The starting design was an antibody Fv modelled against TsaE, a tRNA threonylcarbamoyladenosine biosynthesis protein from Campylobacterota. It sat across a mostly helical surface and an adjoining loop, with both its heavy chain (HC) and light chain (LC) in contact.

Target sequence: MKIVADAQGLGSVIEKILERFPKEGIILLQGDLASGKTTLVKAFVKALGIEEGATSPTFMVQQCYGDRVCHYDIYNEGTKKFVESGLLEELERPGYHFIEWADEDLKEILEHYGFDYLTIEIVPKEGKREYRLHYEA

Starting design: VH: EVQLVQSGAEVKKPGASVKVSCKASGYTFTKYGMHWVRQAPGQGLEWIGGIILIIDAPIYRRKFQGRVTMTADTSTSTVYMELSSLRSEDTAVYYCARFERVKLDYWGQGTLVTVSS VL: DVQVTQSPSSLSASVGDRVTITCRSSQSLQISEGKYGLSWYLHKPGKAPQLLIYEASNRYSGVPDRFSGSGSGTDFTLTISSLQPEDFATYYCMQARFGTSTFGQGTKVEIK

Predicted structure:
Amino acid sequence: MKIVADAQGLGSVIEKILERFPKEGIILLQGDLASGKTTLVKAFVKALGIEEGATSPTFMVQQCYGDRVCHYDIYNEGTKKFVESGLLEELERPGYHFIEWADEDLKEILEHYGFDYLTIEIVPKEGKREYRLHYEA
Amino acid sequence: EVQLVQSGAEVKKPGASVKVSCKASGYTFTKYGMHWVRQAPGQGLEWIGGIILIIDAPIYRRKFQGRVTMTADTSTSTVYMELSSLRSEDTAVYYCARFERVKLDYWGQGTLVTVSS
Amino acid sequence: DVQVTQSPSSLSASVGDRVTITCRSSQSLQISEGKYGLSWYLHKPGKAPQLLIYEASNRYSGVPDRFSGSGSGTDFTLTISSLQPEDFATYYCMQARFGTSTFGQGTKVEIK
């Protein structure tokens, strides 16, 4: 599924995330640097009415908004250090987990552990962004 | 067709280390995890840890953190578990088992490690 | 730390009996809708453990249909509908939701 939106139009993308995951889920964000991955996470947090600021309780690559949304950026650390740091165990926490820079190794690991996830690829599109939603197990 | 063949029994003194091998065949080695489970005499099964072979990354039970090292040699399809600072309560049969989708579906034959003073 | 507790610790039964073993987890083992990170194993002295049931209710290939698993959330059950001579063994549940795994303490099924 493809959705073209600007920063103010992210409501339709967020609605599709909530349709797939009404209570909790894992969302993998893919796209080049400055593609809008973090903007989508912040828009999602705002749409849920979460007023708590980001916290980083245990792990440098993790930012959590209350007990409902955690955001991970693994650009520098990669999948191996994500696993070695114990962050797979953090995916047990209730709520939404957004992982930026997820690669094919992380997808295969999630599938081996039986996780369901949604991949959103973000690409430039004529002054806006195209959000490509891949509904995988 | 899938087989996990472990190294032979070991007798060790307290304070020593042991390294048990597990050679896999009959499947694509790096597509699965490899976990280690032990059973001491009169005790139940105890999970020690595992290695995620796709990324060559181990995960250990906290009890064993600092004493266990799990490694793999992809060229020989072999996983190793090294347990250091051995104590008499480490006397057990050690099993390797293939991990996929939250299950341990194929098991090695077991390796008896005896720690005696 | 997810803990799993089996009940009973042991039982005595005769060939042909229906046997029920329970496993209770300290936390929900739900991975996703309808998927649970719980498996059941059979273990006999001198042999490697054998997988019986995975994802709470799925019988592994080659496992006789007298073995069945059920349950959800924190409460799970292994049932042997008609005990056979080869079923006298110790049974374990295992949780493996994320990253780490934990076995229950085991249930020894003995001949009466």

Binder residues carry an HC or LC label and are numbered sequentially along each chain, not by an antibody scheme; unlabelled residues belong to the target. In CDR-H2, HC I52, I55 and I59 together covered the target's hydrophobic V83, I109 and Y113. CDR-H3 lay against E111, H112 and Y113. CDR-L1 reached the loop from G114 to D116, while CDR-L3 met L91, E92 and F115.

All structures and effects here were computed, not measured. Each mutant was built on the best design so far, the baseline, and compared with it.

The predicted effect of HC I59→V/LC R97→E on binding was detrimental. HC I59 had rested against V83, and LC R97 had hydrogen-bonded to the backbone of E92. The mutant could not be placed reliably, so its contacts are unknown. A new negative charge near E89 and E92 may have been unwelcome, but the two changes were not tested separately.

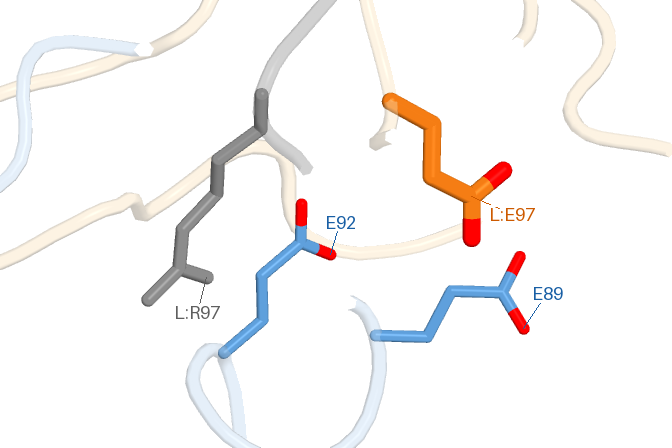
LC R97→E near target E89 and E92, with the old side chain in gray, the new one in orange and target residues in blue. The close-ups each come from a single predicted structure, whose polar contacts are dashed; the discussion ignores those that don't recur across predictions.

With LC S32→R, the target was expected to be held about equally tightly. The serine's hydrogen bond to D116 became a salt bridge, but LC K35 lost its own bridge to that aspartate, and contacts with E111 and L91 also went. The arginine seemingly just took over a neighbor's job, and it was not kept.

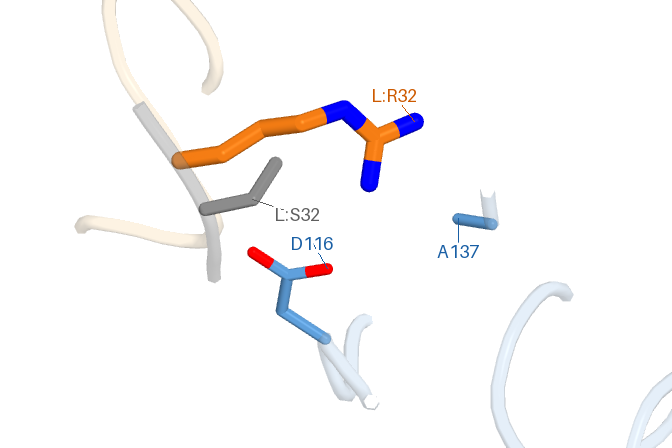
LC S32→R with target D116 and A137, the old binder superimposed on the new pose.

In CDR-L3, LC G99→V greatly strengthened predicted binding. Glycine had only grazed Y113, whereas valine nestled among L88, E89, E92, Y113 and F115 and hydrogen-bonded to E92 through its backbone. HC V102 also gained a backbone hydrogen bond with H112. Filling this largely nonpolar space apparently outweighed the loss of polar contacts to E111 and D116, and the mutant became the baseline.

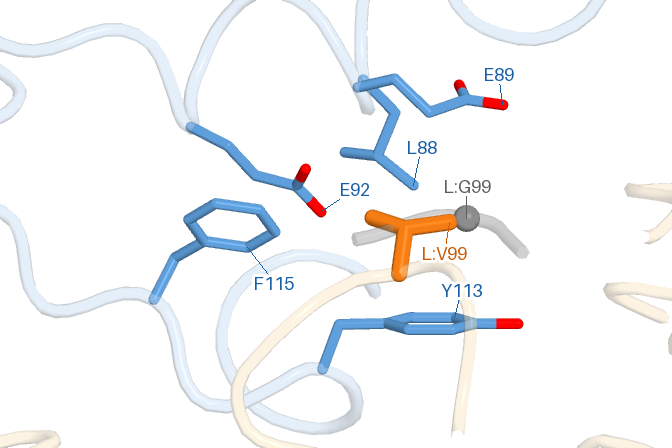
LC G99→V among target L88, E89, E92, Y113 and F115.

The computed effect of HC V102→I/LC I31→V/LC F98→G was favorable. HC I102 kept the contacts with H112 and Y113, and LC V31 still touched G114. LC G98 gave up the ring's contact with E92 and formed a backbone hydrogen bond with Y113, perhaps helped by glycine's flexibility, while LC V99 slipped off that tyrosine. No one change can take the credit, and all three were carried forward.

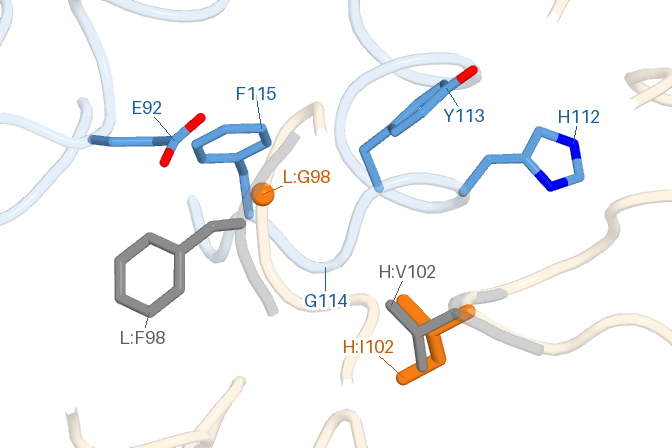
HC V102→I and LC F98→G with target E92 and H112 through F115.

With HC E100→Y in place, the modelled hold on the target was about as tight as before. Tyrosine leaned on H112 just as glutamate had. Elsewhere, hydrogen bonds to D116 and E92 appeared, while one to Y113 and a contact with G114 vanished. These exchanges may have cancelled out, and the baseline stood.

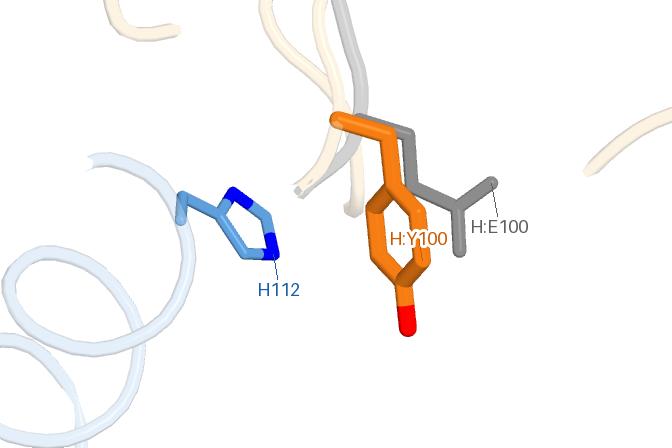
HC E100→Y beside target H112.

Spanning three loops, HC H35→I/HC I52→V/LC V99→N severely weakened predicted binding. In the baseline, HC H35 hydrogen-bonded to Y113, HC I52 lay against I109 and Y113, and LC V99 touched L88, E89 and F115. No trustworthy pose emerged for the mutant. Polar asparagine plausibly suited the valine's greasy surroundings poorly, though either HC change could also have hurt.

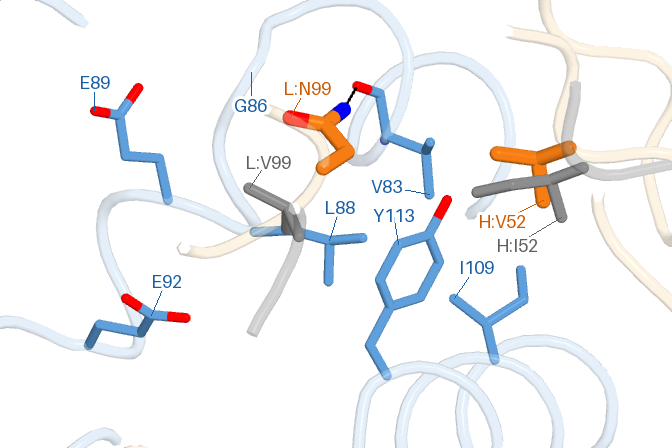
LC V99→N and HC I52→V with target residues including V83, L88, I109 and Y113.

The effect of HC I55→V/LC A96→L was predicted to be favorable. The smaller HC V55 stayed against T79, K80 and I109, exchanging V83 for D105. Around it, HC I54 reached I109 and HC A57 picked up V83. LC L96 made no lasting target contact, but LC V99 regained Y113 while leaving F115. Hydrogen bonds from HC H35 and LC G98 to Y113 were lost, so the benefit may have come from a general resettling of the packing. Both changes entered the baseline.

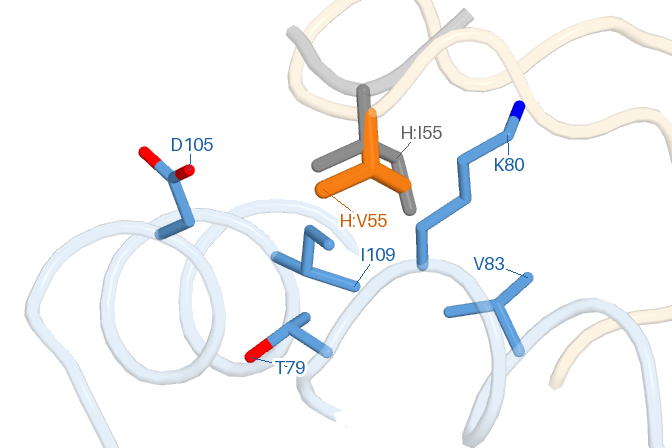
HC I55→V with target T79, K80, V83, D105 and I109.

Were HC E100→K/LC V99→A adopted, the target was expected to be held far more weakly. HC K100 still touched H112 despite the reversed charge. LC A99 kept L88 and E89 but no longer reached Y113. Poorer filling of that space is a likely contributor, although so modest a shift in contacts does not fully explain so large a drop.

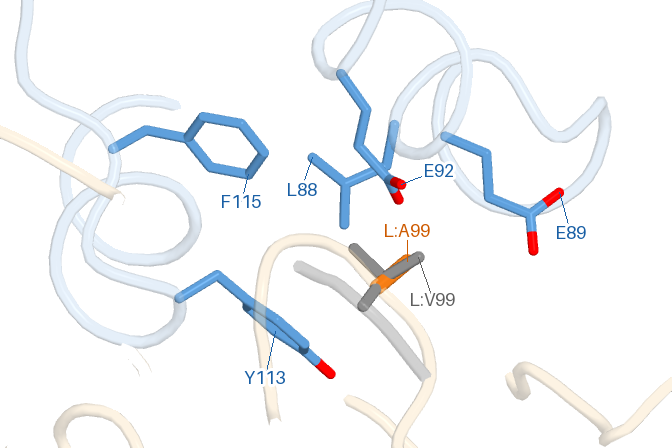
LC V99→A among target L88, E89, E92, Y113 and F115.

Within CDR-L3, LC G98→F/LC T100→S left predicted binding essentially as it was. The restored phenylalanine lay against E92 again, and serine, like threonine, hardly reached E89. The pair was not kept, but it suggested that glycine was not essential at LC 98.

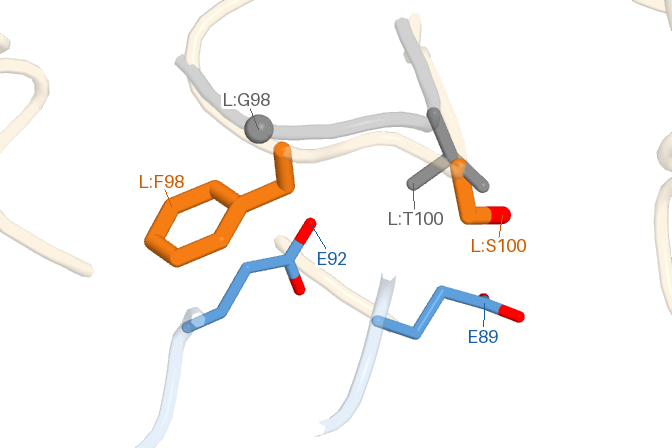
LC G98→F and LC T100→S near target E89 and E92.

The modelled effect of HC V55→D was detrimental. Aspartate kept the contacts with T79 and K80 and even added a hydrogen bond to the K80 backbone. However, it lost I109 and brought its negative charge close to D105. Repulsion and lost hydrophobic contact probably cost more than the new bond returned.

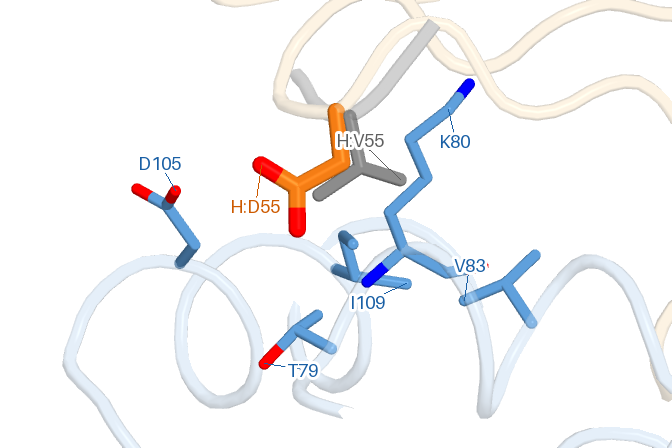
HC V55→D with target T79, K80, V83, D105 and I109.

With HC I59→M/HC R101→F/LC T100→Y, the predicted grip on the target was much weaker. Methionine reached V83, tyrosine met E89, and CDR-L1 gained polar contacts with G114 and D116. Against that, HC F101 stayed beside E111 and H112 but could not replace arginine's salt bridge to E111, and HC E100 came away from H112. The contacts do not single out a cause, and the added ones were no guarantee of a better design.

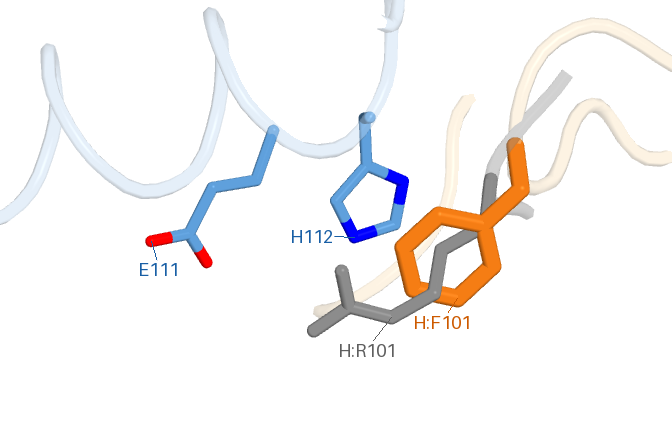
HC R101→F beside target E111 and H112.

Across both chains, HC K31→H/HC F99→I/LC V31→S sharply weakened computed binding. HC H31 lacked lysine's salt bridge to E108. HC I99 kept Y113 but lost H112, and HC E100 and HC R101 stopped packing against that histidine too. New hydrogen bonds, including one from LC S31 to D116, apparently could not make up for the looser fit along this helix.

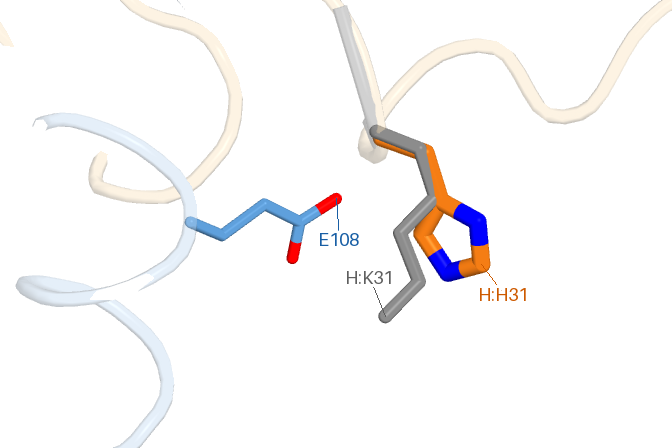
HC K31→H beside target E108.

The predicted effect of HC H35→R/LC T100→F was unfavorable. Arginine, like histidine, only brushed Y113, while phenylalanine added contact with E89. These contacts do not explain the decline; one possibility is that the long, charged arginine fitted poorly within the antibody itself.

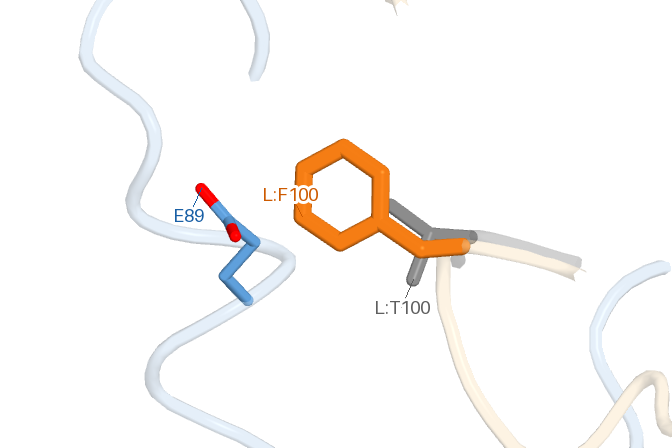
LC T100→F beside target E89.

Were HC R101→Q/LC G98→F/LC T100→H adopted, the target was predicted to be held about equally tightly. Glutamine lost the E111 salt bridge but preserved the packing and backbone hydrogen bond with H112. LC H100 hydrogen-bonded to E89, and LC F98 and LC V99 both settled against E92. Either the bridge mattered little or these gains offset it. The baseline was unchanged.

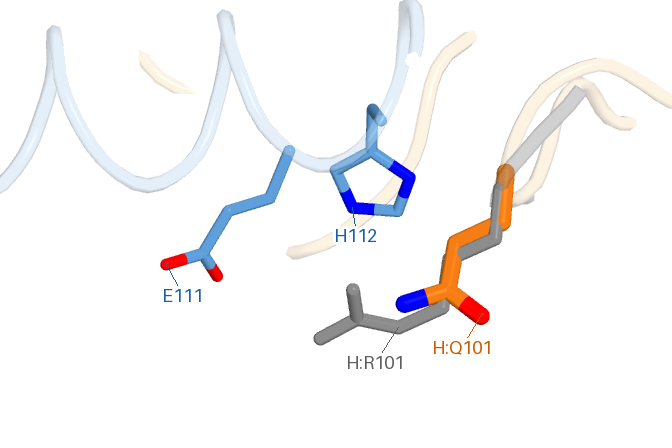
HC R101→Q beside target E111 and H112.

On its own, LC V99→A weakened predicted binding. Alanine kept the backbone hydrogen bond to E92 but lost valine's packing against L88, E89 and Y113, and renewed polar contacts with D116 and E92 did not compensate. This pointed to the valine side chain itself as important. The drop was smaller than when HC E100→K accompanied it, hinting that the lysine had done additional harm.

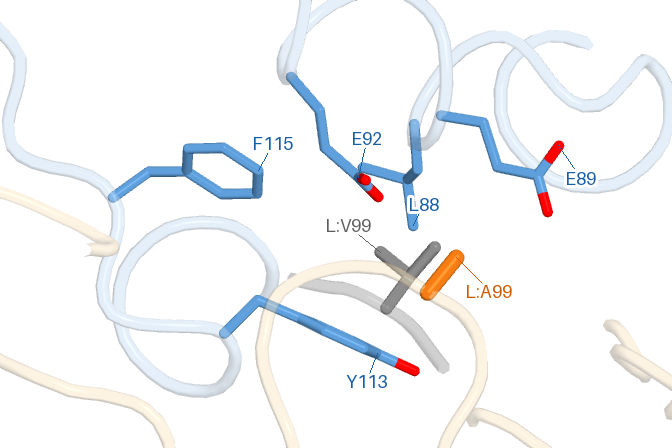
LC V99→A with target L88, E89, E92, Y113 and F115.

The computed effect of LC V99→F was neutral. The ring retained valine's contacts and extended its packing to E92 and F115, while HC I102 reached G114 and LC L96 met Y113. The site seemed to have room for a larger hydrophobic group without rewarding it, so valine stayed.

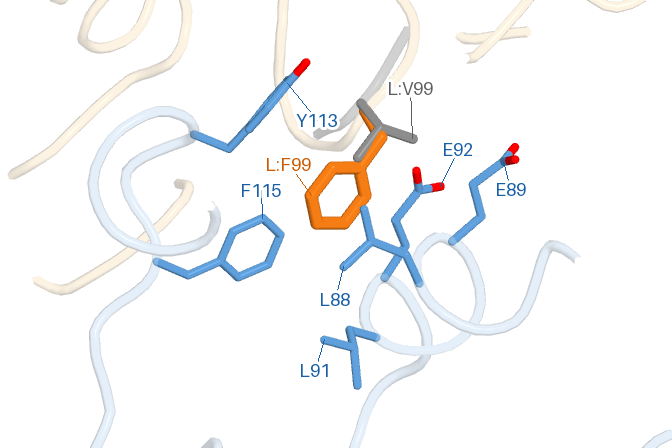
LC V99→F among target L88, E89, L91, E92, Y113 and F115.

The best design overall combined HC I55→V/HC V102→I with LC I31→V/LC A96→L/LC F98→G/LC G99→V. It was predicted to bind far better than the starting design, and its interface was modelled with confidence.

Final design: VH: EVQLVQSGAEVKKPGASVKVSCKASGYTFTKYGMHWVRQAPGQGLEWIGGIILIVDAPIYRRKFQGRVTMTADTSTSTVYMELSSLRSEDTAVYYCARFERIKLDYWGQGTLVTVSS VL: DVQVTQSPSSLSASVGDRVTITCRSSQSLQVSEGKYGLSWYLHKPGKAPQLLIYEASNRYSGVPDRFSGSGSGTDFTLTISSLQPEDFATYYCMQLRGVTSTFGQGTKVEIK

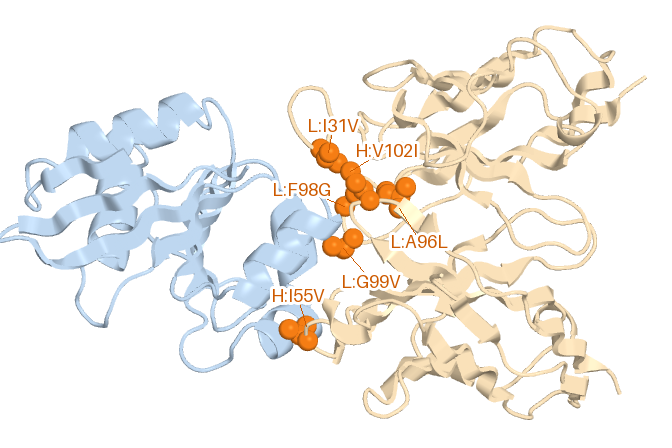
The whole final complex, with the target in pale blue, the binder in pale orange and side chains that differ from the start as orange spheres.

For this target, the predictions most clearly favor a hydrophobic side chain at LC 99, set against L88, E89 and Y113. Valine was enough and phenylalanine did about as well, whereas glycine and alanine fell short. They also favor a nonpolar CDR-H2 face, with HC I52, I54, V55 and A57 spread over the surface around V83 and I109. An acidic residue at HC 55, next to D105, is best avoided.

The other modelled anchor is the target's H112 and Y113, enclosed by HC F99 through HC I102 with side-chain packing and backbone hydrogen bonds. Beside it, HC K31 and HC R101 pair with E108 and E111. Keeping the aromatic ring and these positive charges is the cautious choice, though they were only changed in combinations, and glutamine at HC 101 was tolerated in one. LC 98 appeared to accept either glycine or phenylalanine, and extra polar contacts to D116 never came with an improvement. The predictions favor preserving the snug packing around L88, I109, H112 and Y113 over trading it for more hydrogen bonds or salt bridges.